# A nanobody against the mRNA interferase RelE/StbE

The target was the mRNA interferase RelE/StbE from Actinopolymorpha.

Target sequence: MTYTLDWRENALNSLAGYLDDDRAGVREVFTVLDELTANPYPPYATKIGSALRLRIGRYRIVYEIEDHTVTVLVIHVGRTN

Starting nanobody, numbered sequentially along the chain: QVQLQESGGGVVGPGGSLRLACAFSGRNISDFIMAWFRQTPGEERDFVAAINWETGRTSYGDFVEGRFTITRDNAKNTVNLQMNFLKPEDTADYYCAALDLASWDDDYDYWGQGTQVTVSS

Folding the sequences together gives this model.
């Protein structure tokens, strides 16, 4: 089953805002998120409350899974300095 | 300043029900995942339930086995835990906690003082 990747506006805007100074890192984040559409429960994701969290290089990605709509929703993106 | 205030704890017989509430104040609750944990003396805190305030997505600890339900009350900025079919092993201090989504680590940032639930005949 292939999940649809969806974004809260603030999360997408945050990731897009990092493109100017870390294009390679942002590309890696998109690559990993695209892989979630085939398997939204990878072993390297950590459960935090009702959500799942990935760390990809200097990025922290928080997402939720809605099985009924077959959707992965990215709800937060952050980065270390 | 974020503050969490639990209520609704008490003493109930086996098979009984209790409804816990956690009032949240100080910041916009929609920036948080709200959760319940429980702890017995000498043990680590156990995850009970969580809800993302904005999305309504929930998660439960395995021991809940469908007996507890976490909900949100938008009018009161309150998260509730309905506890049904209570067992003696559910006896614990129940803590409300809040996880700031913007925090870098996975730790819950804010905790309440706890409310005691005792299940005994």
């Amino acid at each position: 089953m292939t999940y649809t990747l969806d974004w809260r506006e603030n999360a997408l805007n945050s990731l897009a805002g990092y493109l100017d100074d870390d294009r390679a890192g942002v590309r890696e984040v998109f690559t990993v998120l695209d892989e979630l559409t085939a398997n939204p429960y990878p072993p390297y994701a950590t459960k935090i409350g009702s959500a799942l969290r990935l760390r990809i290089g200097r990025y922290r990605i928080v997402y939720e899974i809605e099985d009924h709509t077959v959707t992965v929703l990215v709800i937060h993106v952050g980065r270390t300095n | 300043q974020v503050q969490l205030q639990e209520s609704g704890g008490g003493v109930v017989g086996p098979g009984g029900s209790l409804r816990l509430a956690c009032a949240f104040s100080g910041r916009n609750i929609s920036d948080f995942i709200m959760a319940w944990f429980r702890q017995t003396p000498g043990e680590e805190r156990d995850f009970v339930a969580a809800i993302n305030w904005e999305t309504g997505r929930t998660s439960y600890g395995d021991f809940v086995e469908g007996r507890f339900t976490i909900t949100r009350d938008n009018a009161k900025n309150t998260v509730n835990l309905q506890m049904n079919f209570l067992k003696p092993e559910d006896t614990a201090d129940y803590y409300c906690a809040a996880l700031d989504l913007a925090s870098w680590d996975d730790d819950y940032d804010y905790w309440g003082q706890g409310t005691q639930v005792t299940v005994s005949s």

All structures and binding outcomes described here were computed rather than measured.

## The CDR2 and CDR3 contact patches

Step 1 made the swap R57→F in the binder's CDR2. In this variant, the interaction with the target was predicted to be roughly preserved. The arginine had formed a salt bridge with target E66 and a backbone hydrogen bond with target S50. Phenylalanine lost both and rested against target E64, I65 and E66, while binder N52 also lost its backbone bond to S50. The ring's contacts may have offset these losses, but the starting design remained the running best.

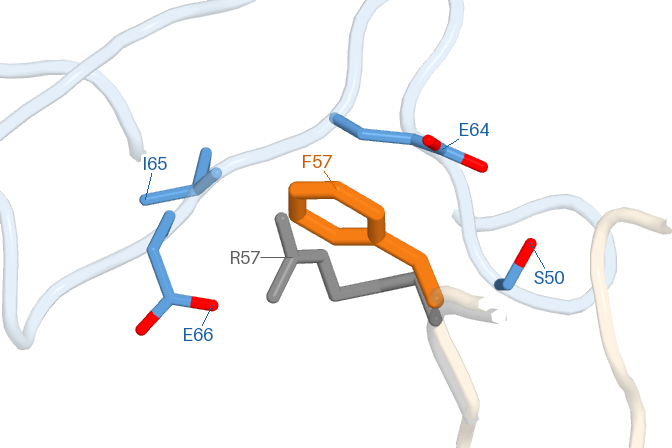
R57→F beside target S50, E64, I65 and E66, with the old side chain gray, the new one orange and target residues blue. The close-ups each come from a single predicted structure, whose polar contacts are dashed; a bond that most other predictions lack is treated as absent in the text.

Step 2 tried W104→F in CDR3. With this swap in place, the binder was predicted to bind far more loosely. The tryptophan had lain against target R55, R58, Y59, R60, R79 and T80, with backbone hydrogen bonds to R55 and R60. The variant had no reliable docked position, so its contacts could not explain the loss. The tryptophan stayed.

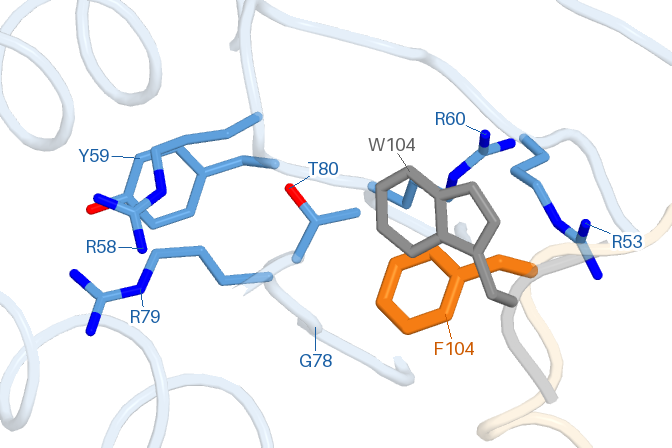
W104→F among target R58, Y59, R60, R79 and T80.

Step 3 evaluated E54→A in CDR2 with L99→A and D105→N in CDR3. This binder was predicted to bind more strongly than the running best, and replaced it. A54 gave up a salt bridge with target R8, and N105 made a backbone hydrogen bond to target R53 in place of R60. A99 still touched target I48, now joined by binder I33 and Y108. Binder N52, L101 and W104 each lost some contact. The smaller alanine may have let its neighbors close around I48, although no swap could be credited alone.

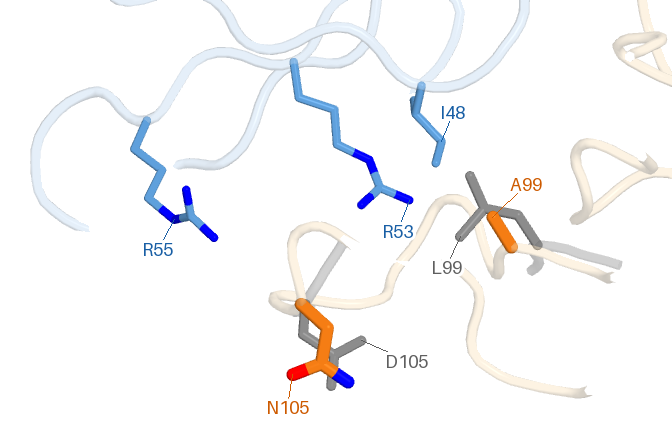
D105→N and L99→A near target I48, R53 and R55.

In step 4, binding was evaluated for R57→K with L101→W in CDR3, which was predicted to hurt it. Lysine kept the salt bridge to target E66 and most of the arginine's other contacts. L101 had touched target H76, and the tryptophan also reached target R8 and I75. The contacts offered no clear reason for the decline, and neither swap was kept.

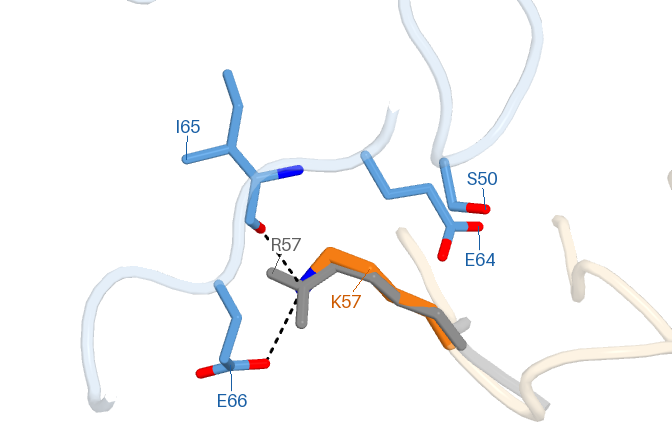
R57→K beside target S50, E64, I65 and E66.

Step 5 introduced N52→F, R57→E and T58→P, all in CDR2, and the predicted verdict was severe impairment. No dependable complex emerged, and the set was dropped. N52 had hydrogen-bonded to target E64, which a phenylalanine side chain cannot do. Glutamate at 57 would bring a negative charge toward target E64 and E66, and proline could constrain the backbone at 58, previously only grazing target S50. Any of these might have contributed.

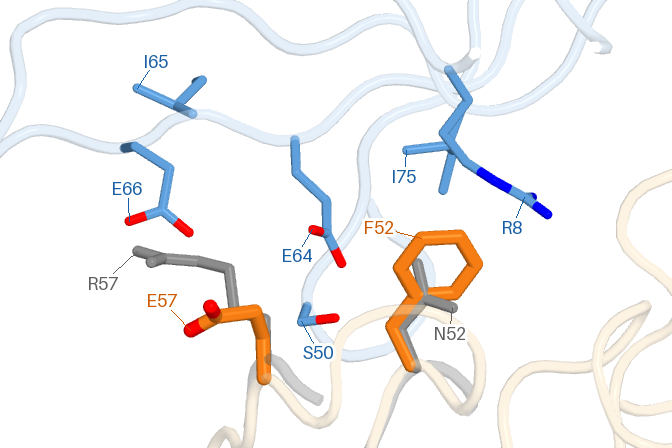
R57→E and N52→F laid onto the earlier design's pose, near target S50, E64 and E66.

## CDR3 and the target's arginine-rich surface

Step 6 paired W104→D with D106→W. Against the target, this variant was predicted to perform far worse than the running best, and it was discarded. W104 had covered a broad patch including target R55, Y59 and R60, whereas D106 only brushed target T46, R53 and R55. The variant found no convincing placement, leaving it unclear whether shrinking one side chain or enlarging the other was responsible.

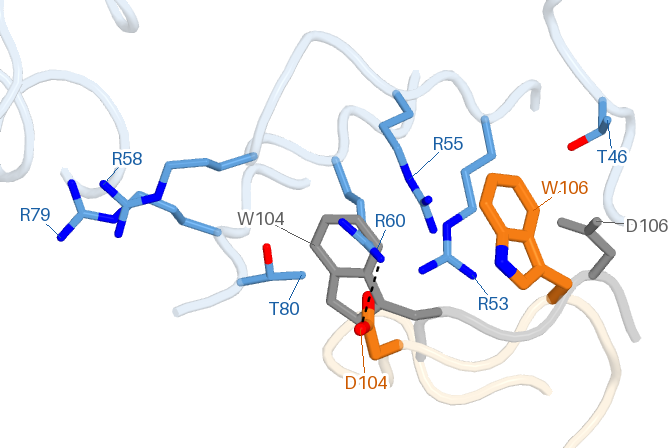
W104→D and D106→W near target T46, R53, R55, R60 and T80.

Step 7 combined I33→S in CDR1 with W104→S. In this variant, the predicted interaction was greatly weakened, and neither swap was retained. Binder I33 had leaned on target I48, so the serines removed hydrophobic surface from separate parts of the interface. That may have mattered, but without a credible model of the complex, the effects could not be separated.

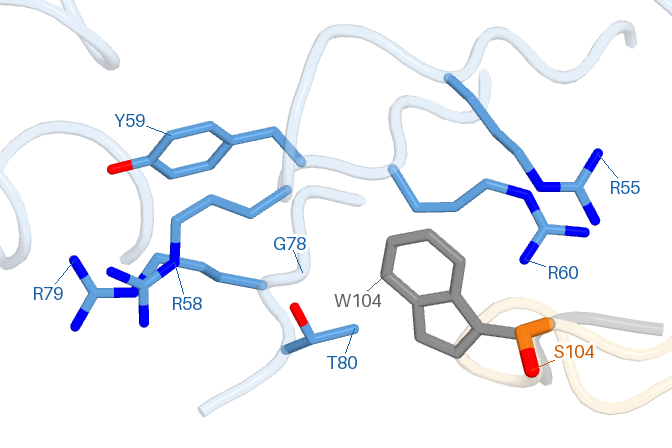
W104→S laid onto the earlier design's pose, among target R55, Y59, R60 and T80.

Step 8 tried W104→E alone. With this swap, the binder was expected to bind about as before, so the running best stood. Glutamate kept the backbone hydrogen bond to target R55 and the contact with T80, but lost the rest of the tryptophan's packing. Its negative charge may have compensated among the target's arginines, although no salt bridge appeared. An aromatic ring was evidently dispensable here.

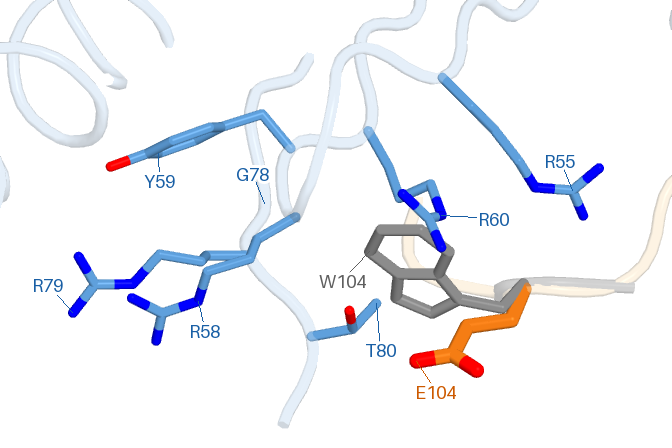
W104→E among target R55, R58, R60, R79 and T80.

Step 9 evaluated Y108→F in CDR3. This binder was predicted to bind far more weakly than the running best, and the tyrosine was retained. Y108 had rested against target I48 and hydrogen-bonded to the backbone of target G49, whereas the variant could not be placed with confidence. Since phenylalanine lacks only the hydroxyl, that hydrogen bond was probably an important anchor.

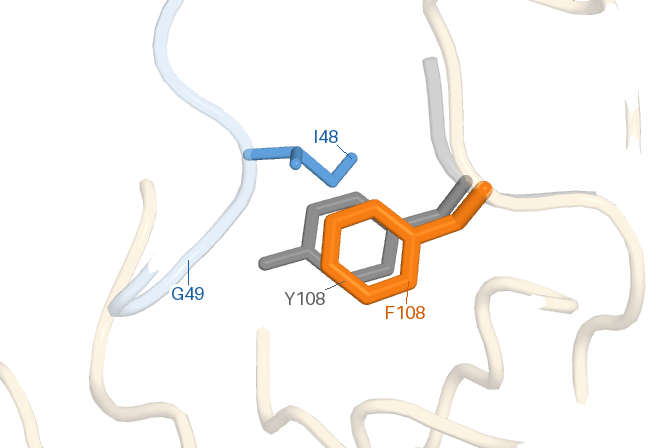
Y108→F beside target I48 and G49.

In step 10, binding was evaluated for S30→L in CDR1 with R57→L and W104→Y, which was predicted to hurt it badly. S30 had scarcely reached target R8. Leucine at 57 could not make the salt bridge to target E66, and tyrosine changed the ring facing target R55 and R60. No trustworthy docking was available to assign blame, and all were rejected.

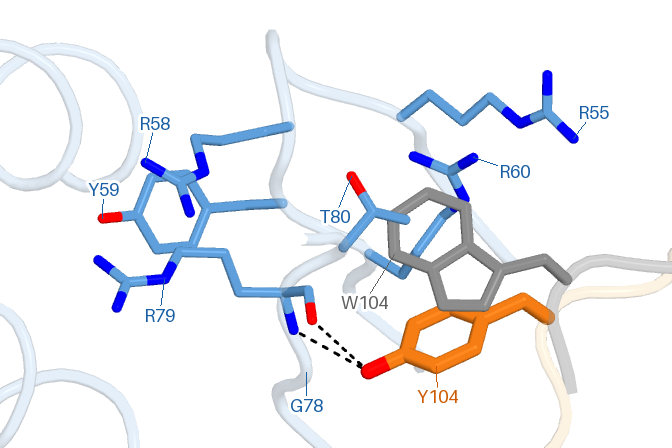
W104→Y among target R55, Y59, R60, R79 and T80.

## The binder's contacts near target G49 and H76

Step 11 introduced S59→D in CDR2 with S103→F and D107→P in CDR3, and the predicted verdict was impairment. D59 traded contact with target S50 for G49 and a salt bridge to target K47. However, F103 lost the serine's backbone hydrogen bond to target R60, and position 107 stayed peripheral. Binder W104 shifted from target R79 and T80 toward R53 and I61, while binder N105 lost its bond to R53. The CDR3 rearrangement may have outweighed the new salt bridge, and the running best was unchanged.

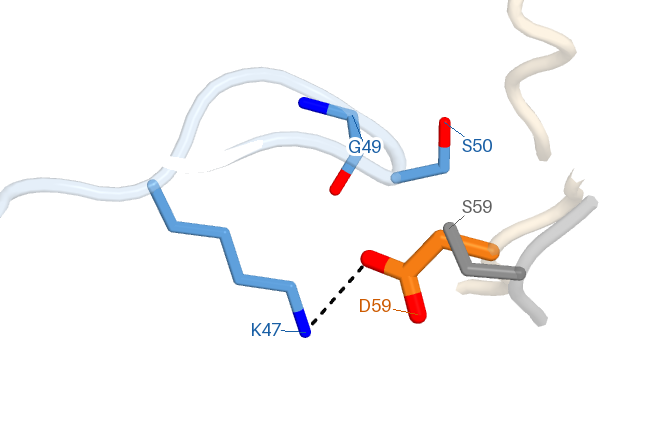
S59→D beside target K47, G49 and S50.

Step 12 paired S59→T with A102→D in CDR3. This variant was predicted to perform better than the running best, and both swaps were carried forward. Threonine, with its extra methyl group, touched target G49 as well as S50. A102 had only skimmed target H76, whereas aspartate lay against it and formed a hydrogen bond. Either gain could have accounted for the result.

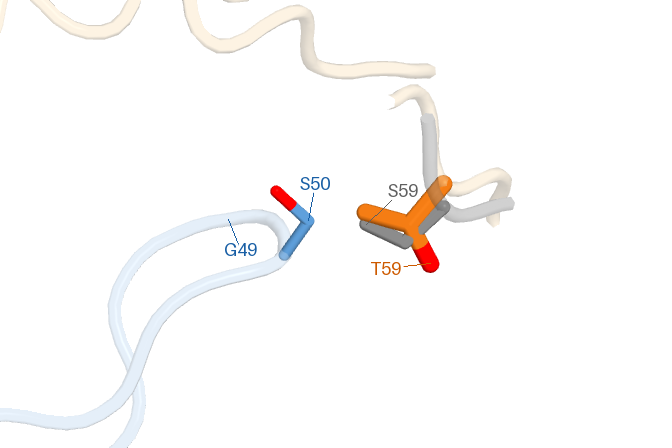
S59→T beside target G49 and S50.

Step 13 revisited these positions with T59→I and D102→P. In this variant, the predicted interaction was sharply weakened, no reliable binding arrangement was found, and the pair was set aside. Isoleucine put a larger, nonpolar group where threonine had met target G49 and S50. Proline removed the carboxylate facing target H76 and would restrict the loop. Both were plausible causes.

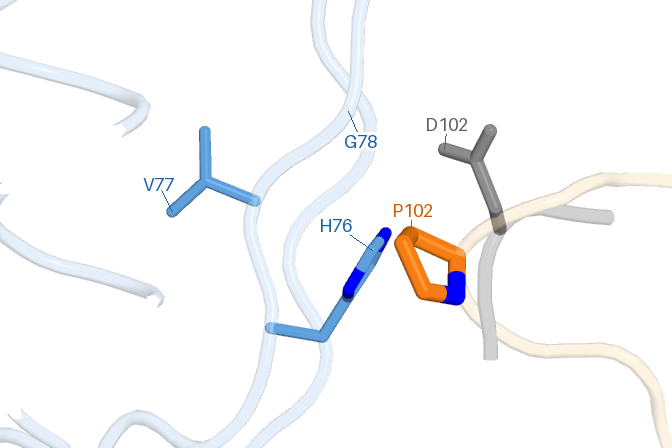
D102→P laid onto the earlier design's pose, near target H76, V77 and G78.

## CDR2 beside target E64 and CDR3 beside target H76

Step 14 made the swap N52→T in CDR2. With it in place, the binder was predicted to bind far more tightly, and it became the running best. Threonine preserved the asparagine's hydrogen bond and packing with target E64 and added a hydrogen bond to target S50. Its short, hydroxyl-bearing side chain appeared well suited to linking these polar neighbors.

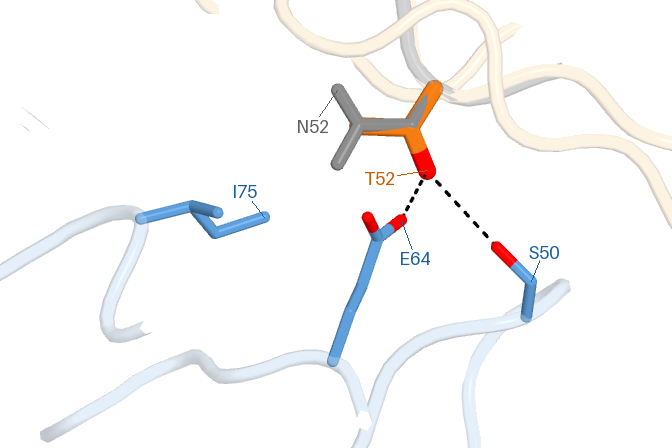
N52→T near target S50, E64 and I75.

Step 15 evaluated T52→P. This binder was predicted to bind far more weakly than the running best, so threonine stayed. Proline made only glancing contact with target S50 and E64, and the hydrogen bonds to both disappeared. A compact side chain without a polar group was apparently insufficient, though backbone strain may also have contributed.

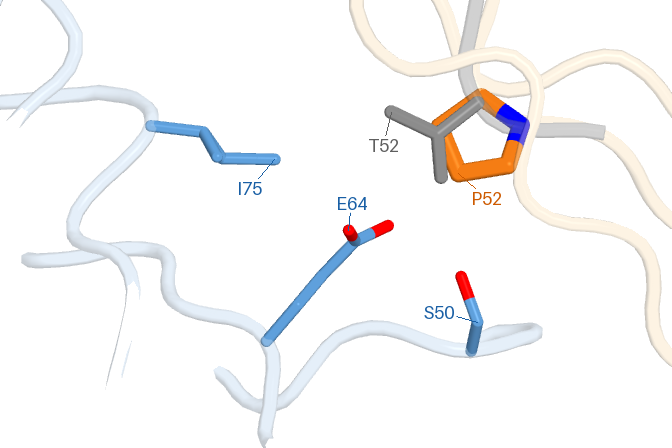
T52→P near target S50, E64 and I75.

In step 16, binding was evaluated for A54→L, T58→M and D102→Y, which together were predicted to hurt it greatly and were not kept. Binder position 54 still touched target R8, and 58 still grazed target S50. In the running best, D102 now had a salt bridge and backbone hydrogen bond to target R60 besides its bond to H76. Tyrosine retained only packing against H76. This loss was a plausible cause, despite new backbone bonds from binder R57 to target S50 and binder L101 to target H76.

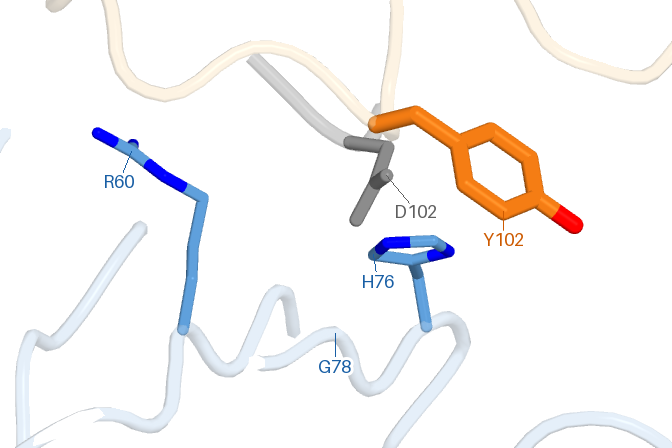
D102→Y near target R60, H76 and G78.

Step 17 introduced A54→L with L101→I, and the predicted verdict was strong impairment. L54 touched target R8 as alanine had, while I101 kept the leucine's contacts with target V62 and H76 and added I75. These contacts did not explain the drop. A54→L had also featured in the previous step, but it was never tested alone. Neither swap was carried forward.

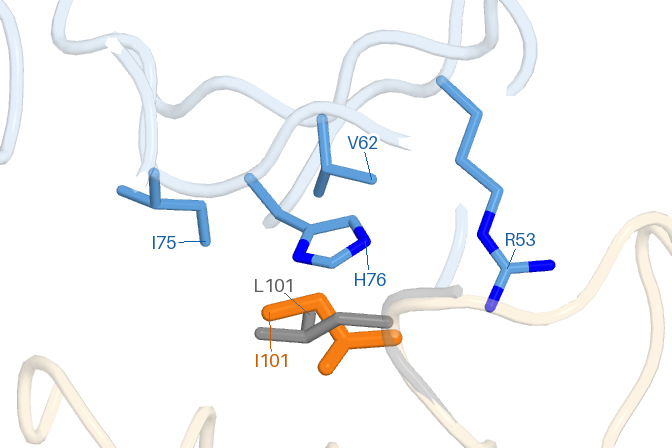
L101→I near target R53, V62, I75 and H76.

Step 18 tried T52→I. This variant was predicted to perform far worse than the running best, and it was rejected. Isoleucine touched more of the target, spanning S50, A51, E64 and I75, but lost the hydrogen bonds to S50 and E64. Binder R57 also lost its packing against S50. Since both residues are β-branched, threonine's advantage probably lay in its hydroxyl and smaller size.

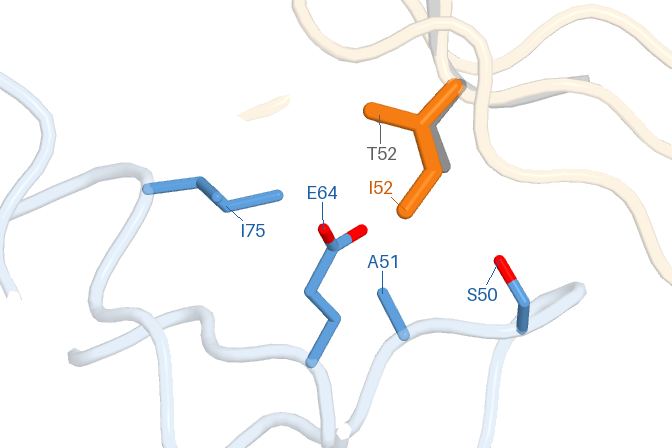
T52→I among target S50, A51, E64 and I75.

## The complete interface

The best design overall came from step 14 and carried N52→T, E54→A, S59→T, L99→A, A102→D and D105→N. It was predicted to bind far better than the starting nanobody, with a confidently modelled interface.

Final sequence: QVQLQESGGGVVGPGGSLRLACAFSGRNISDFIMAWFRQTPGEERDFVAAITWATGRTTYGDFVEGRFTITRDNAKNTVNLQMNFLKPEDTADYYCAAADLDSWNDDYDYWGQGTQVTVSS

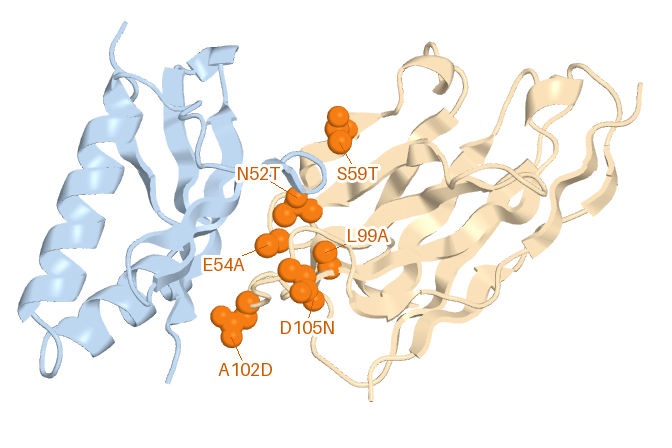
The whole final complex, with the target pale blue, the binder pale orange and side chains that differ from the start as orange spheres.

Against target S50 and E64, the predictions favored a small hydrogen-bonding residue at binder position 52, with threonine the best tried and proline and isoleucine to be avoided. Binder T55 also bonded to E64. Binder R57 paired with target E66, although phenylalanine was tolerated there when tested on the starting design.

Around target I48, the favored arrangement gathered binder I33, a small A99 and Y108, whose hydroxyl appeared necessary for bonding to the target G49 backbone. Binder T59 covered G49 and S50.

On the target's basic surface, the predictions favored binder D102 against R60 and H76, with L101 against V62 and H76, and backbone bonds from binder D100 and N105 to R53. Binder position 104 accepted tryptophan or glutamate, while phenylalanine fared poorly and other replacements failed only in combinations. The preferences at 54, 59, 99, 101, 102 and 105 likewise rested on combined swaps. Overall, the predictions favored well-placed polar groups and disfavored trading them for extra hydrophobic bulk at position 52 or, less certainly, 102.